# Shaping an antibody Fv against a PadR-family regulator

The target, a PadR-family DNA-binding transcriptional regulator from Bacteroidota, has this sequence: MSSSKLLKGSLATIVLRLLEENDRMYGYEITQKVKELTAGEFKITEGALYPTLHKLEAEGLLTTETQPVDGRVRKYYSLTKEGNAAARSKVTELEEFIISLQKVLNPKLGLG

The starting antibody Fv is: VH: EVQLQQSGTVLARPGASVKMSCEASGYTYKDVQIHWVKQRPGQGLEWIGAIVPEDGVTSYIQKFKGKAKLTAVTSTTSVYMELSSLTNEDSAVYYCTLYNEDEGDEYWGQGTLVTVSA VL: EIVLTQSPVTLSVTPGDSVSLSCRASRDVGDMLHWFQQTSHESPRLLIKYADELASGIPSRFSGSGSGTDFTLSINSVETEDFGMYFCQQDGGSAVTFGGGTKLEIK

Structure prediction before any mutation:
Amino acid sequence: MSSSKLLKGSLATIVLRLLEENDRMYGYEITQKVKELTAGEFKITEGALYPTLHKLEAEGLLTTETQPVDGRVRKYYSLTKEGNAAARSKVTELEEFIISLQKVLNPKLGLG
Amino acid sequence: EVQLQQSGTVLARPGASVKMSCEASGYTYKDVQIHWVKQRPGQGLEWIGAIVPEDGVTSYIQKFKGKAKLTAVTSTTSVYMELSSLTNEDSAVYYCTLYNEDEGDEYWGQGTLVTVSA
Amino acid sequence: EIVLTQSPVTLSVTPGDSVSLSCRASRDVGDMLHWFQQTSHESPRLLIKYADELASGIPSRFSGSGSGTDFTLSINSVETEDFGMYFCQQDGGSAVTFGGGTKLEIK
């Protein structure tokens, strides 16, 4: 069973957080970083990732740059000033949601 | 449905130039790249370079800088590769491929045979 | 430059056999190793992307495994249309490179 379906609703926040911590990244690099950070528990397909990247770019939160790389061309994503602000806000919102969800699933945890 | 159609067989003399075409259909031109690959008879595959049709950005492997030139015609989904100063070593089948970064899938054209002979 | 070494060079089998083809990279390429099939007189087609992901439209008898430097393409119960050349390709290092190929032929 893939955990990627569970992550789909939070993918924008994950992308913003990764780009906040890394100067720029291309799409495959983002999928691999999530896999690395979760020890393979979460896998994000390019088919789920790209619509999210496009939406964030259209909202002015990401900017893109294409660069030739030794016979290849890669499209890199990075945060705009607005994207940096959104990253901090959305990460906080997601963290608060996770804490609330943990209280529902494990009432004895008492996370505050 | 993604389809790539390449131009027909070329017979050329040493020292000449050849220009071949690759027309892709069944996709939007945004967020795609066209890659070019060489295959000499009885040998493996060799990467040449890439072009982004949307903005015309190109990249070549060092061996093909100055040998191959990639160009694109926007809105028509047509891409061209020109090979210059032909030698016998340029006799090969040349493939174009369409790469969709969204899925990592790659679709190949049928190839263009180039034969260089005196 | 990353060299990909494929083995065996030729593999002769009977339809119905299960086989494994090897690709070894000279340096770590992570999961950025792809497999292509080229049957007689046709262009190559993508079989496996990112070491173990089946490409669109490819039958499930094909599978890939490996990471880093050692990679395997497996074909469970070879069918007559599977005979031809198999190439690995890496795009994890500097320039994109291909292996020399493995010929799968009928015994």
């Amino acid at each position: 069973m893939s955990s990627s379906k569970l992550l789909k609703g939070s993918l924008a926040t994950i992308v913003l957080r990764l780009l906040e911590e890394n100067d720029r990244m291309y799409g495959y690099e983002i999928t691999q970083k999530v896999k690395e950070l979760t020890a393979g528990e979460f896998k994000i397909t390019e088919g789920a990732l790209y619509p999210t990247l496009h939406k964030l770019e259209a909202e002015g939160l990401l900017t893109t740059e294409t660069q030739p790389v030794d016979g290849r061309v890669r499209k890199y994503y990075s945060l705009t000033k607005e994207g940096n602000a959104a990253a901090r806000s959305k990460v906080t919102e997601l963290e608060e949601f996770i804490i609330s969800l943990q209280k529902v699933l494990n009432p004895k945890l008492g996370l505050g | 449905e993604v389809q790539l159609q390449q131009s027909g067989t070329v017979l050329a003399r040493p020292g000449a130039s050849v220009k071949m075409s690759c027309e892709a259909s069944g996709y939007t031109y945004k967020d795609v790249q066209i890659h070019w690959v060489k295959q000499r008879p009885g040998q493996g595959l060799e990467w040449i370079g890439a072009i982004v049709p949307e903005d015309g950005v190109t990249s070549y492997i060092q061996k093909f800088k100055g040998k191959a030139k990639l160009t694109a015609v926007t809105s028509t989904t047509s891409v061209y590769m020109e090979l210059s100063s032909l030698t016998n070593e340029d006799s090969a089948v040349y493939y174009c491929t369409l790469y969709n970064e969204d899925e990592g899938d790659e679709y190949w054209g049928q190839g263009t045979l180039v034969t260089v002979s005196a | 430059e990353i060299v990909l070494t494929q083995s065996p060079v030729t593999l002769s089998v009977t339809p119905g056999d299960s086989v494994s083809l090897s690709c070894r990279a000279s340096r770590d390429v992570g999961d950025m190793l792809h497999w292509f099939q080229q049957t007689s007189h046709e262009s190559p087609r993508l079989l496996i992307k990112y070491a173990d992901e089946l490409a669109s439209g490819i039958p499930s008898r094909f599978s890939g495994s490996g990471s880093g430097t050692d990679f395997t393409l497996s074909i469970n119960s070879v069918e007559t249309e599977d005979f031809g050349m198999y190439f690995c390709q890496q795009d994890g290092g500097s320039a994109v490179t291909f292996g020399g190929g493995t010929k799968l032929e009928i015994k």

The site spans a helical face, which includes Tyr28, Glu46 and Tyr50, and a hairpin whose strands turn at Asp70 and Gly71. Binder residues are always marked HC (heavy chain) or LC (light chain), and unmarked residues are the target's. Numbering is sequential along each chain.

Each mutant is built on the current lead, the best design so far, and compared with it. All structures and binding effects here are computed, not measured, and may be mistaken.

## The hairpin and the helical face

Is HC Val57Ile with LC Met32Gln predicted to be deleterious to binding? No, it comes out about neutral, and the starting design remains the current lead. HC Ile57, in CDR-H2, keeps the valine's contact with Val73 and also reaches Pro68. LC Gln32, in CDR-L1, rests on Tyr28 as the methionine does. Both positions seem to tolerate these similarly sized replacements.

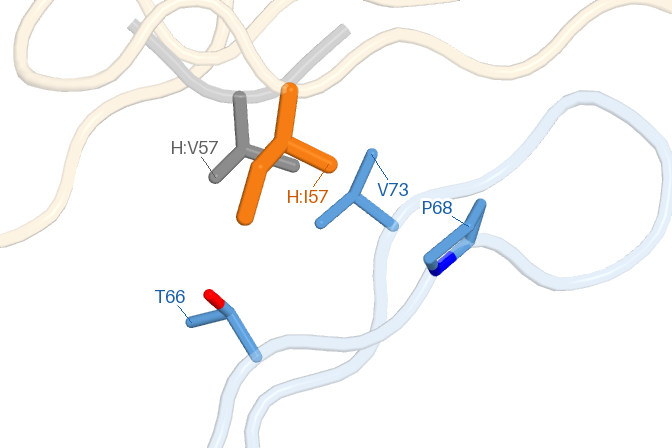
HC Val57Ile beside Thr66, Pro68 and Val73, with the old side chain gray, the new one orange and target residues blue. Throughout, dashed lines are the polar contacts of just the one model drawn; some don't hold up in repeat predictions, and the text doesn't count them.

Should we prioritize HC Ser59Met with HC Glu101Thr? No, predicted binding falls sharply. HC Ser59, in CDR-H2, nestles against Pro68, Gly71 and Arg72 and hydrogen-bonds to the hairpin's backbone, while HC Glu101, in CDR-H3, only grazes the target. Methionine may be too bulky for that spot, but the mutant has no reliable modelled pose to check this against.

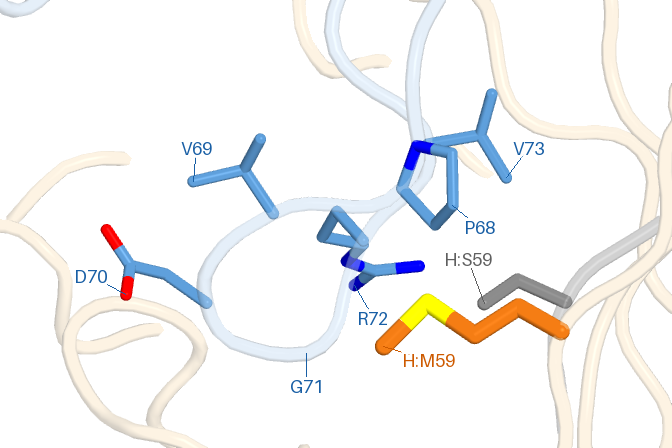
HC Ser59Met and the target's hairpin from Pro68 to Val73.

Is predicted binding enhanced by HC Thr58Lys with HC Glu103Leu? Yes, and this mutant becomes the current lead. HC position 58 hardly meets the target with either residue. In CDR-H3, HC Glu103 sits at the edge of the like-charged Glu46, whereas HC Leu103 lies against Tyr50. Trading an acid for a hydrophobic contact is a plausible reason, though the edits are not tested separately.

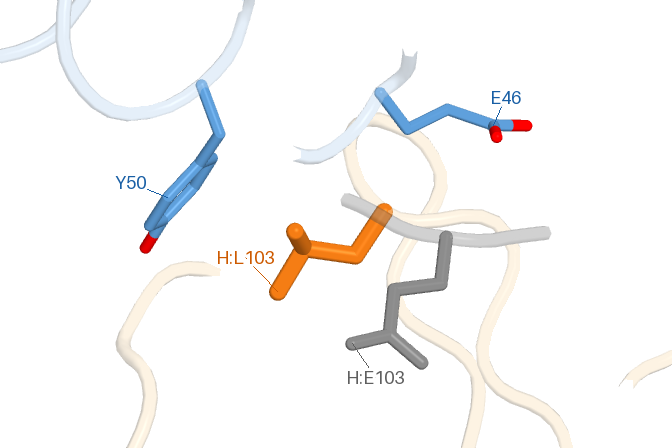
HC Glu103Leu near Glu46 and Tyr50.

What is the expected effect of HC Ser59Gly with HC Asp102Ser? Binding is expected to diminish. HC Gly59 gives up the serine's packing and its hydrogen bonds, which now go to the backbone of Asp70 and Gly71. In CDR-H3, HC Asp102 touches Tyr50, hydrogen-bonds to Tyr77 and forms a salt bridge with Lys75, while HC Ser102 only skims the surface. Both smaller residues lose contacts, so either could be responsible.

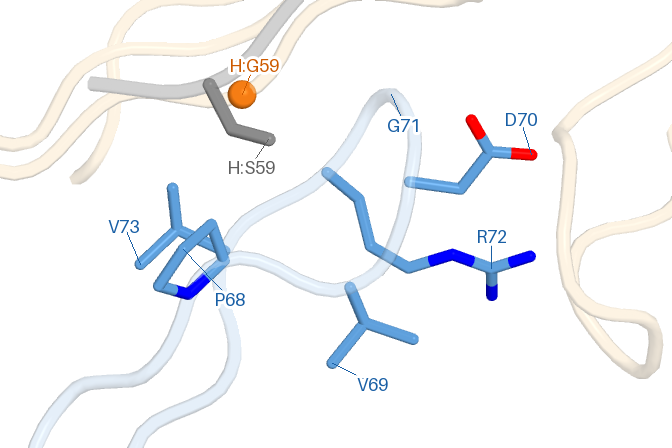
HC Ser59Gly and the hairpin residues Pro68 to Val73.

## The charged surface around Glu46 and Arg72

Is LC Lys49Ala with LC Val96Glu expected to be deleterious to binding? Yes, strongly so. The framework residue LC Lys49 forms a salt bridge with Glu46 that alanine cannot make. In CDR-L3, LC Glu96 turns the valine's light contact with Arg72 into a salt bridge, but HC Trp47 and HC Ser59 each lose a contact at the hairpin tip. The new charge pair apparently does not make up for these losses.

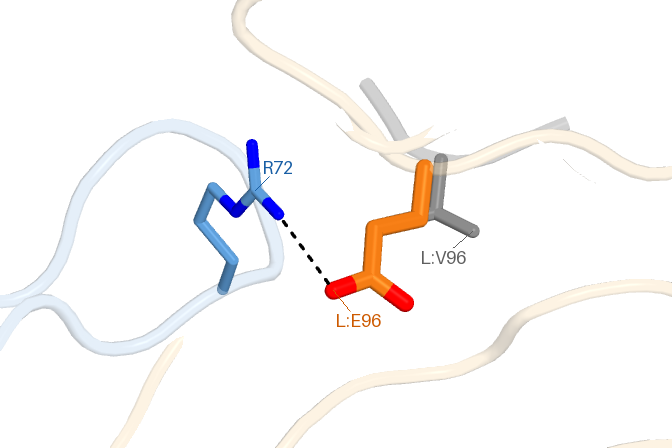
LC Val96Glu beside Arg72, with the old binder laid onto the new pose.

Does HC Asn100His with LC Glu53Arg deserve priority? Yes, predicted binding rises, and both edits join the current lead. In CDR-H3, HC His100 sets its ring against Tyr50, which the asparagine only brushes. In CDR-L2, LC Glu53 puts a negative charge near Glu46, whereas LC Arg53 forms a salt bridge with it and leans on Thr45. Both the added packing and the switch from repulsion to attraction may help.

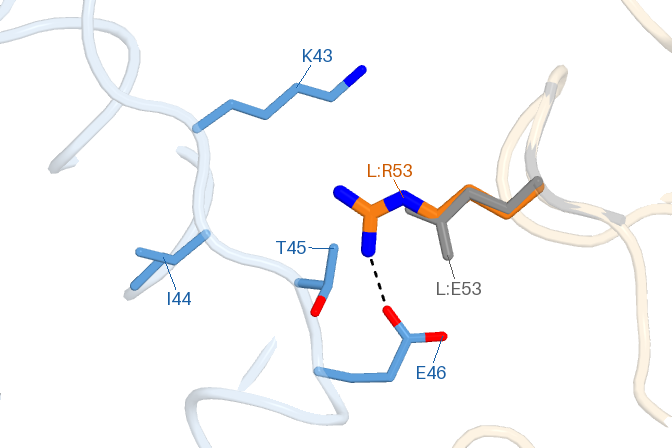
LC Glu53Arg near Thr45 and Glu46, with the old binder laid onto the new pose.

## The heavy-chain loops and their surroundings

Does HC His35Thr with HC Tyr99Glu enhance predicted binding? No, it diminishes it. Neither the CDR-H1 position nor the CDR-H3 position holds a steady target contact before or after, so direct contacts do not explain this. Nearby, HC His100 loses Tyr50, and HC Glu101 swaps its salt bridge with Arg74 for a contact with Tyr50. The original residues may help support the shape of CDR-H3.

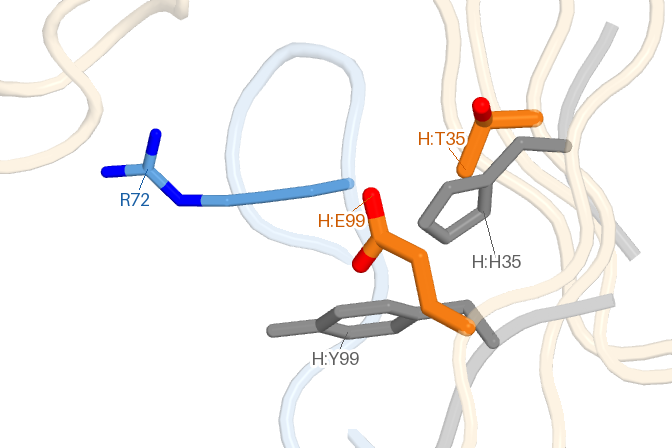
HC Tyr99Glu and HC His35Thr, shown with Arg72.

What should we expect from HC Glu101Pro with LC Ala95Pro? Binding is expected to improve, and this is the new current lead. HC Pro101 lies against Lys75, giving up the glutamate's salt bridge with Arg74 and its hydrogen bond to the Lys75 backbone. LC position 95, in CDR-L3, just brushes Asp70 either way. The contacts offer no clear reason for the gain, but proline restricts the backbone and might hold one or both loops in a useful shape.

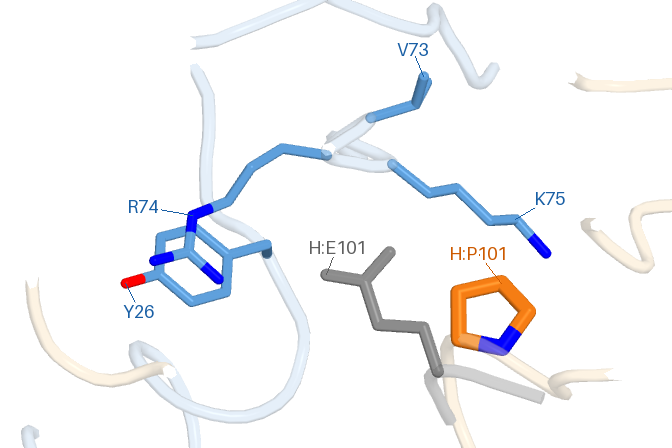
HC Glu101Pro among Tyr26, Val73, Arg74 and Lys75.

## The region around Tyr50 and Tyr28

Is HC Asp102Pro with LC Asp31Gly predicted to harm binding? Yes, severely. HC Pro102 keeps the contact with Tyr50 but loses the aspartate's links to Lys75 and Tyr77. In CDR-L1, LC Gly31 retains a backbone hydrogen bond to Tyr28 but gives up packing there and a salt bridge with Lys35. HC Pro101 and LC Lys49 also lose contacts, so a second consecutive proline may distort CDR-H3.

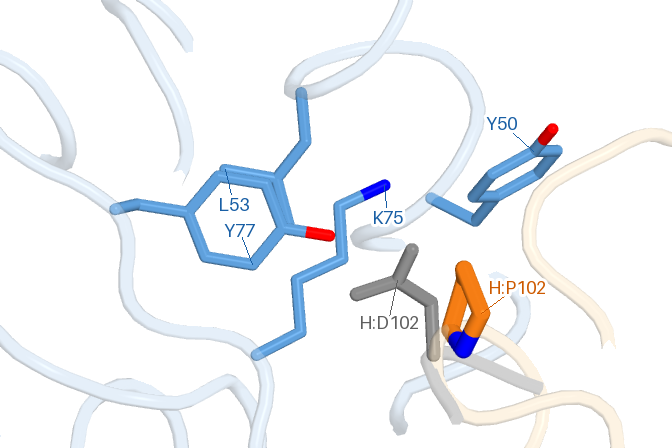
HC Asp102Pro near Tyr50, Leu53, Lys75 and Tyr77.

Should HC Leu103Gly with LC Ser94Lys be high on the list to make? No, predicted binding drops steeply. HC Gly103 has no side chain to lay against Tyr50, and HC His100 loses that ring too. In CDR-L3, LC Lys94 stays against Asp70 and reaches Val69, but lacks the serine's hydrogen bond to Arg72. The mutant appears to loosen its hold on both parts of the site.

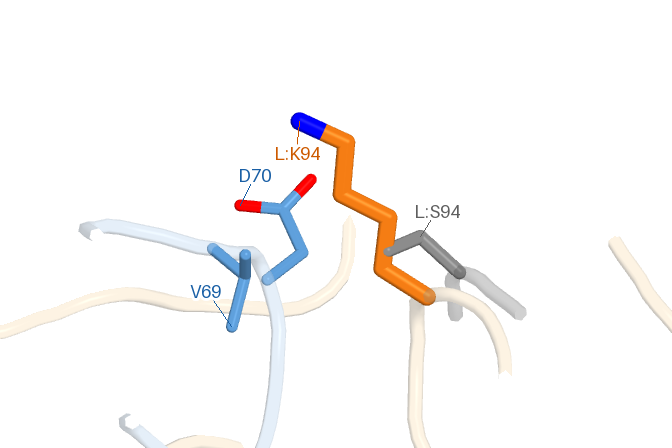
LC Ser94Lys beside Val69 and Asp70, with the old binder laid onto the new pose.

Is modelled binding enhanced by HC Asp102Phe with LC Asp31Gly? Yes, and the current lead takes on both edits. HC Phe102 gives up the aspartate's salt bridge and hydrogen bond to settle among Gly27, Ile30, Glu46, Leu49, Tyr50, Leu53 and Tyr77. This largely hydrophobic pocket plausibly suits an aromatic ring.

LC Gly31 again keeps only its backbone bond to Tyr28. Because the previous mutant has the same parent and the same glycine, the gap between the two comes down to phenylalanine versus proline. Whether the glycine itself helps is unknown.

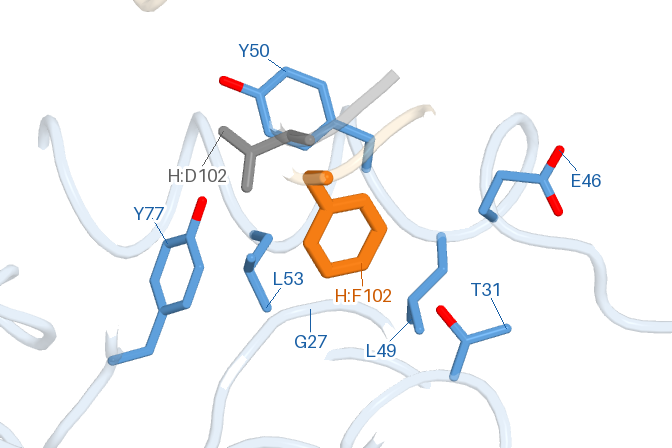
HC Asp102Phe among Gly27, Thr31, Glu46, Leu49, Tyr50, Leu53 and Tyr77.

How is LC Tyr50Gly with LC Pro95Asp expected to affect binding? It is expected to weaken it greatly. LC Tyr50, in CDR-L2, lies across Tyr28 and Glu46, and glycine loses both contacts. LC Asp95 gives up the packing that the proline now makes on Asp70 and brings a like charge near it. Hydrogen bonds from HC Ala50 and LC Ser94 to the hairpin also disappear, so both edits are suspects.

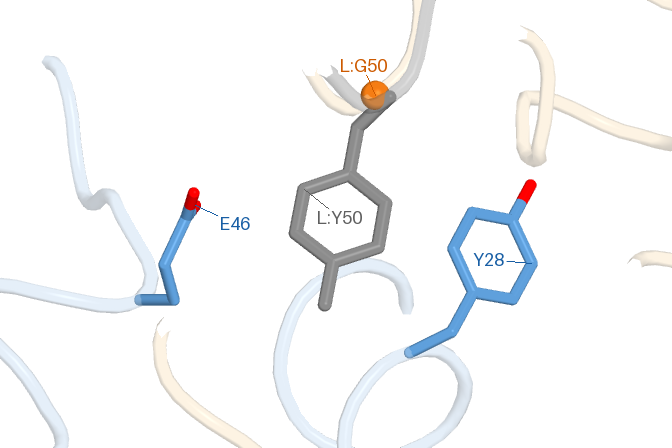
LC Tyr50Gly opposite Tyr28 and Glu46.

## The hairpin tip and the light-chain loops

Is HC Ser59Arg with LC Val96Ile predicted to be deleterious? Yes, by a wide margin. HC Arg59 replaces the serine's fit against Pro68 and Gly71 with a contact on Val73 and hydrogen bonds to the backbone of Gln67, Asp70 and Arg72. LC Ile96 adds Gly71 to the valine's contact with Arg72. However, the binder shifts, and HC Trp47 and HC Ala50 lose their hydrogen bonds to Gly71. The larger side chains probably crowd the tip out of its seat.

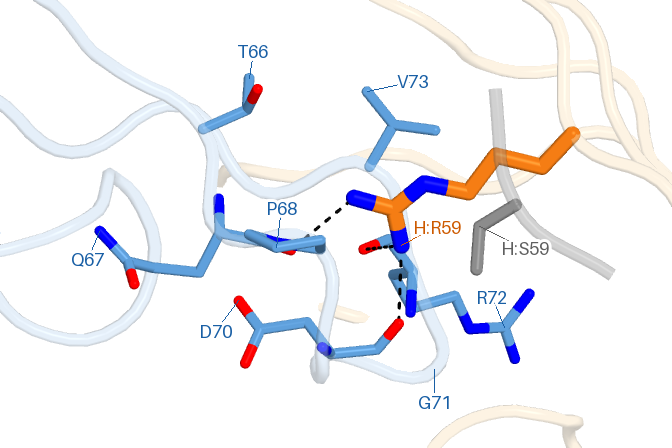
HC Ser59Arg along the hairpin, including Gln67, Pro68, Asp70, Arg72 and Val73.

Should we prioritize HC Ser59Met with LC Met32Tyr? No, predicted binding is far weaker. In the current lead, HC Ser59 holds the hairpin tip and LC Met32 rests on Tyr26 and Tyr28, but the mutant cannot be placed on the target with confidence. Both mutants carrying HC Met59 share this problem, which casts suspicion on that edit without clearing the tyrosine.

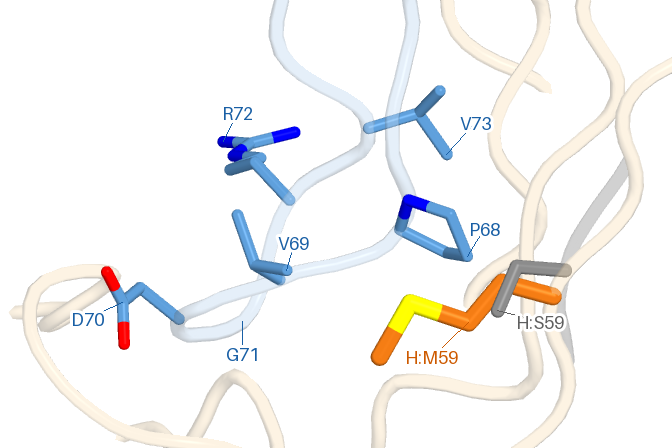
HC Ser59Met shown with the target's Pro68 to Val73.

Is binding predicted to be enhanced by LC Arg53Gly with LC Gly92Ser? No, it is diminished. LC Gly53 loses the arginine's contacts with Thr45 and Glu46, and the salt bridge from LC Lys49 to Glu46 goes too. In CDR-L3, LC Ser92 makes a backbone hydrogen bond to Arg74, which the glycine only grazes. That bond seems too little to offset the lost charge pairing.

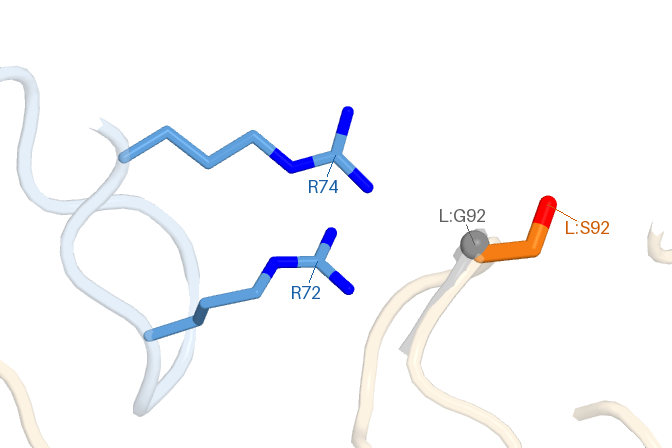
LC Gly92Ser near Arg72 and Arg74.

## The whole interface

The best design overall carries HC Thr58Lys, HC Asn100His, HC Glu101Pro, HC Asp102Phe and HC Glu103Leu, along with LC Asp31Gly, LC Glu53Arg and LC Ala95Pro. It is predicted to bind far better than the starting Fv, and its interface is modelled with confidence.

Its sequence is: VH: EVQLQQSGTVLARPGASVKMSCEASGYTYKDVQIHWVKQRPGQGLEWIGAIVPEDGVKSYIQKFKGKAKLTAVTSTTSVYMELSSLTNEDSAVYYCTLYHPFLGDEYWGQGTLVTVSA VL: EIVLTQSPVTLSVTPGDSVSLSCRASRDVGGMLHWFQQTSHESPRLLIKYADRLASGIPSRFSGSGSGTDFTLSINSVETEDFGMYFCQQDGGSPVTFGGGTKLEIK

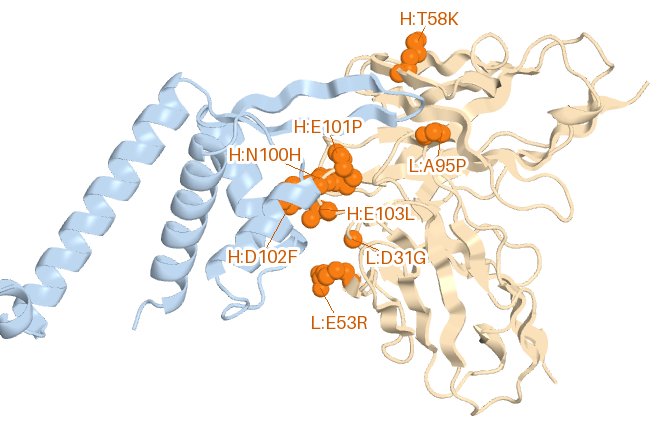
The final complex, with the target pale blue, the binder pale orange and side chains that differ from the start as orange spheres.

## What this target wants from a binder

Since the edits come in pairs, most single-residue preferences are inferences. On the helical face, the predictions favor an aromatic ring at HC position 102 to fill the pocket lined by Ile30, Leu49, Leu53 and Tyr77, with HC His100 and HC Leu103 packed against Tyr50. They favor positive charge facing Glu46, from LC Lys49 and LC Arg53, and broad contact with Tyr28 from LC Tyr50 and LC Met32.

At the hairpin, they favor a small hydrogen-bonding side chain, HC Ser59, with HC Trp47, HC Ala50 and HC Tyr60 bonding to the Gly71 backbone. Compact hydrophobic residues at HC positions 52 and 57 cover Val73, while LC Ser94 and LC Val96 meet Arg72. Prolines at HC position 101 and LC position 95 are favored as a pair.

The predictions argue against bulk or glycine at HC position 59, serine or proline at HC position 102, and acids near Glu46. They also discourage trimming the side chains that cover Tyr28, Glu46 and Tyr50, or replacing HC His35 and HC Tyr99 together. A new salt bridge or hydrogen bond is not favored when it comes at the expense of the close fit around the hairpin tip.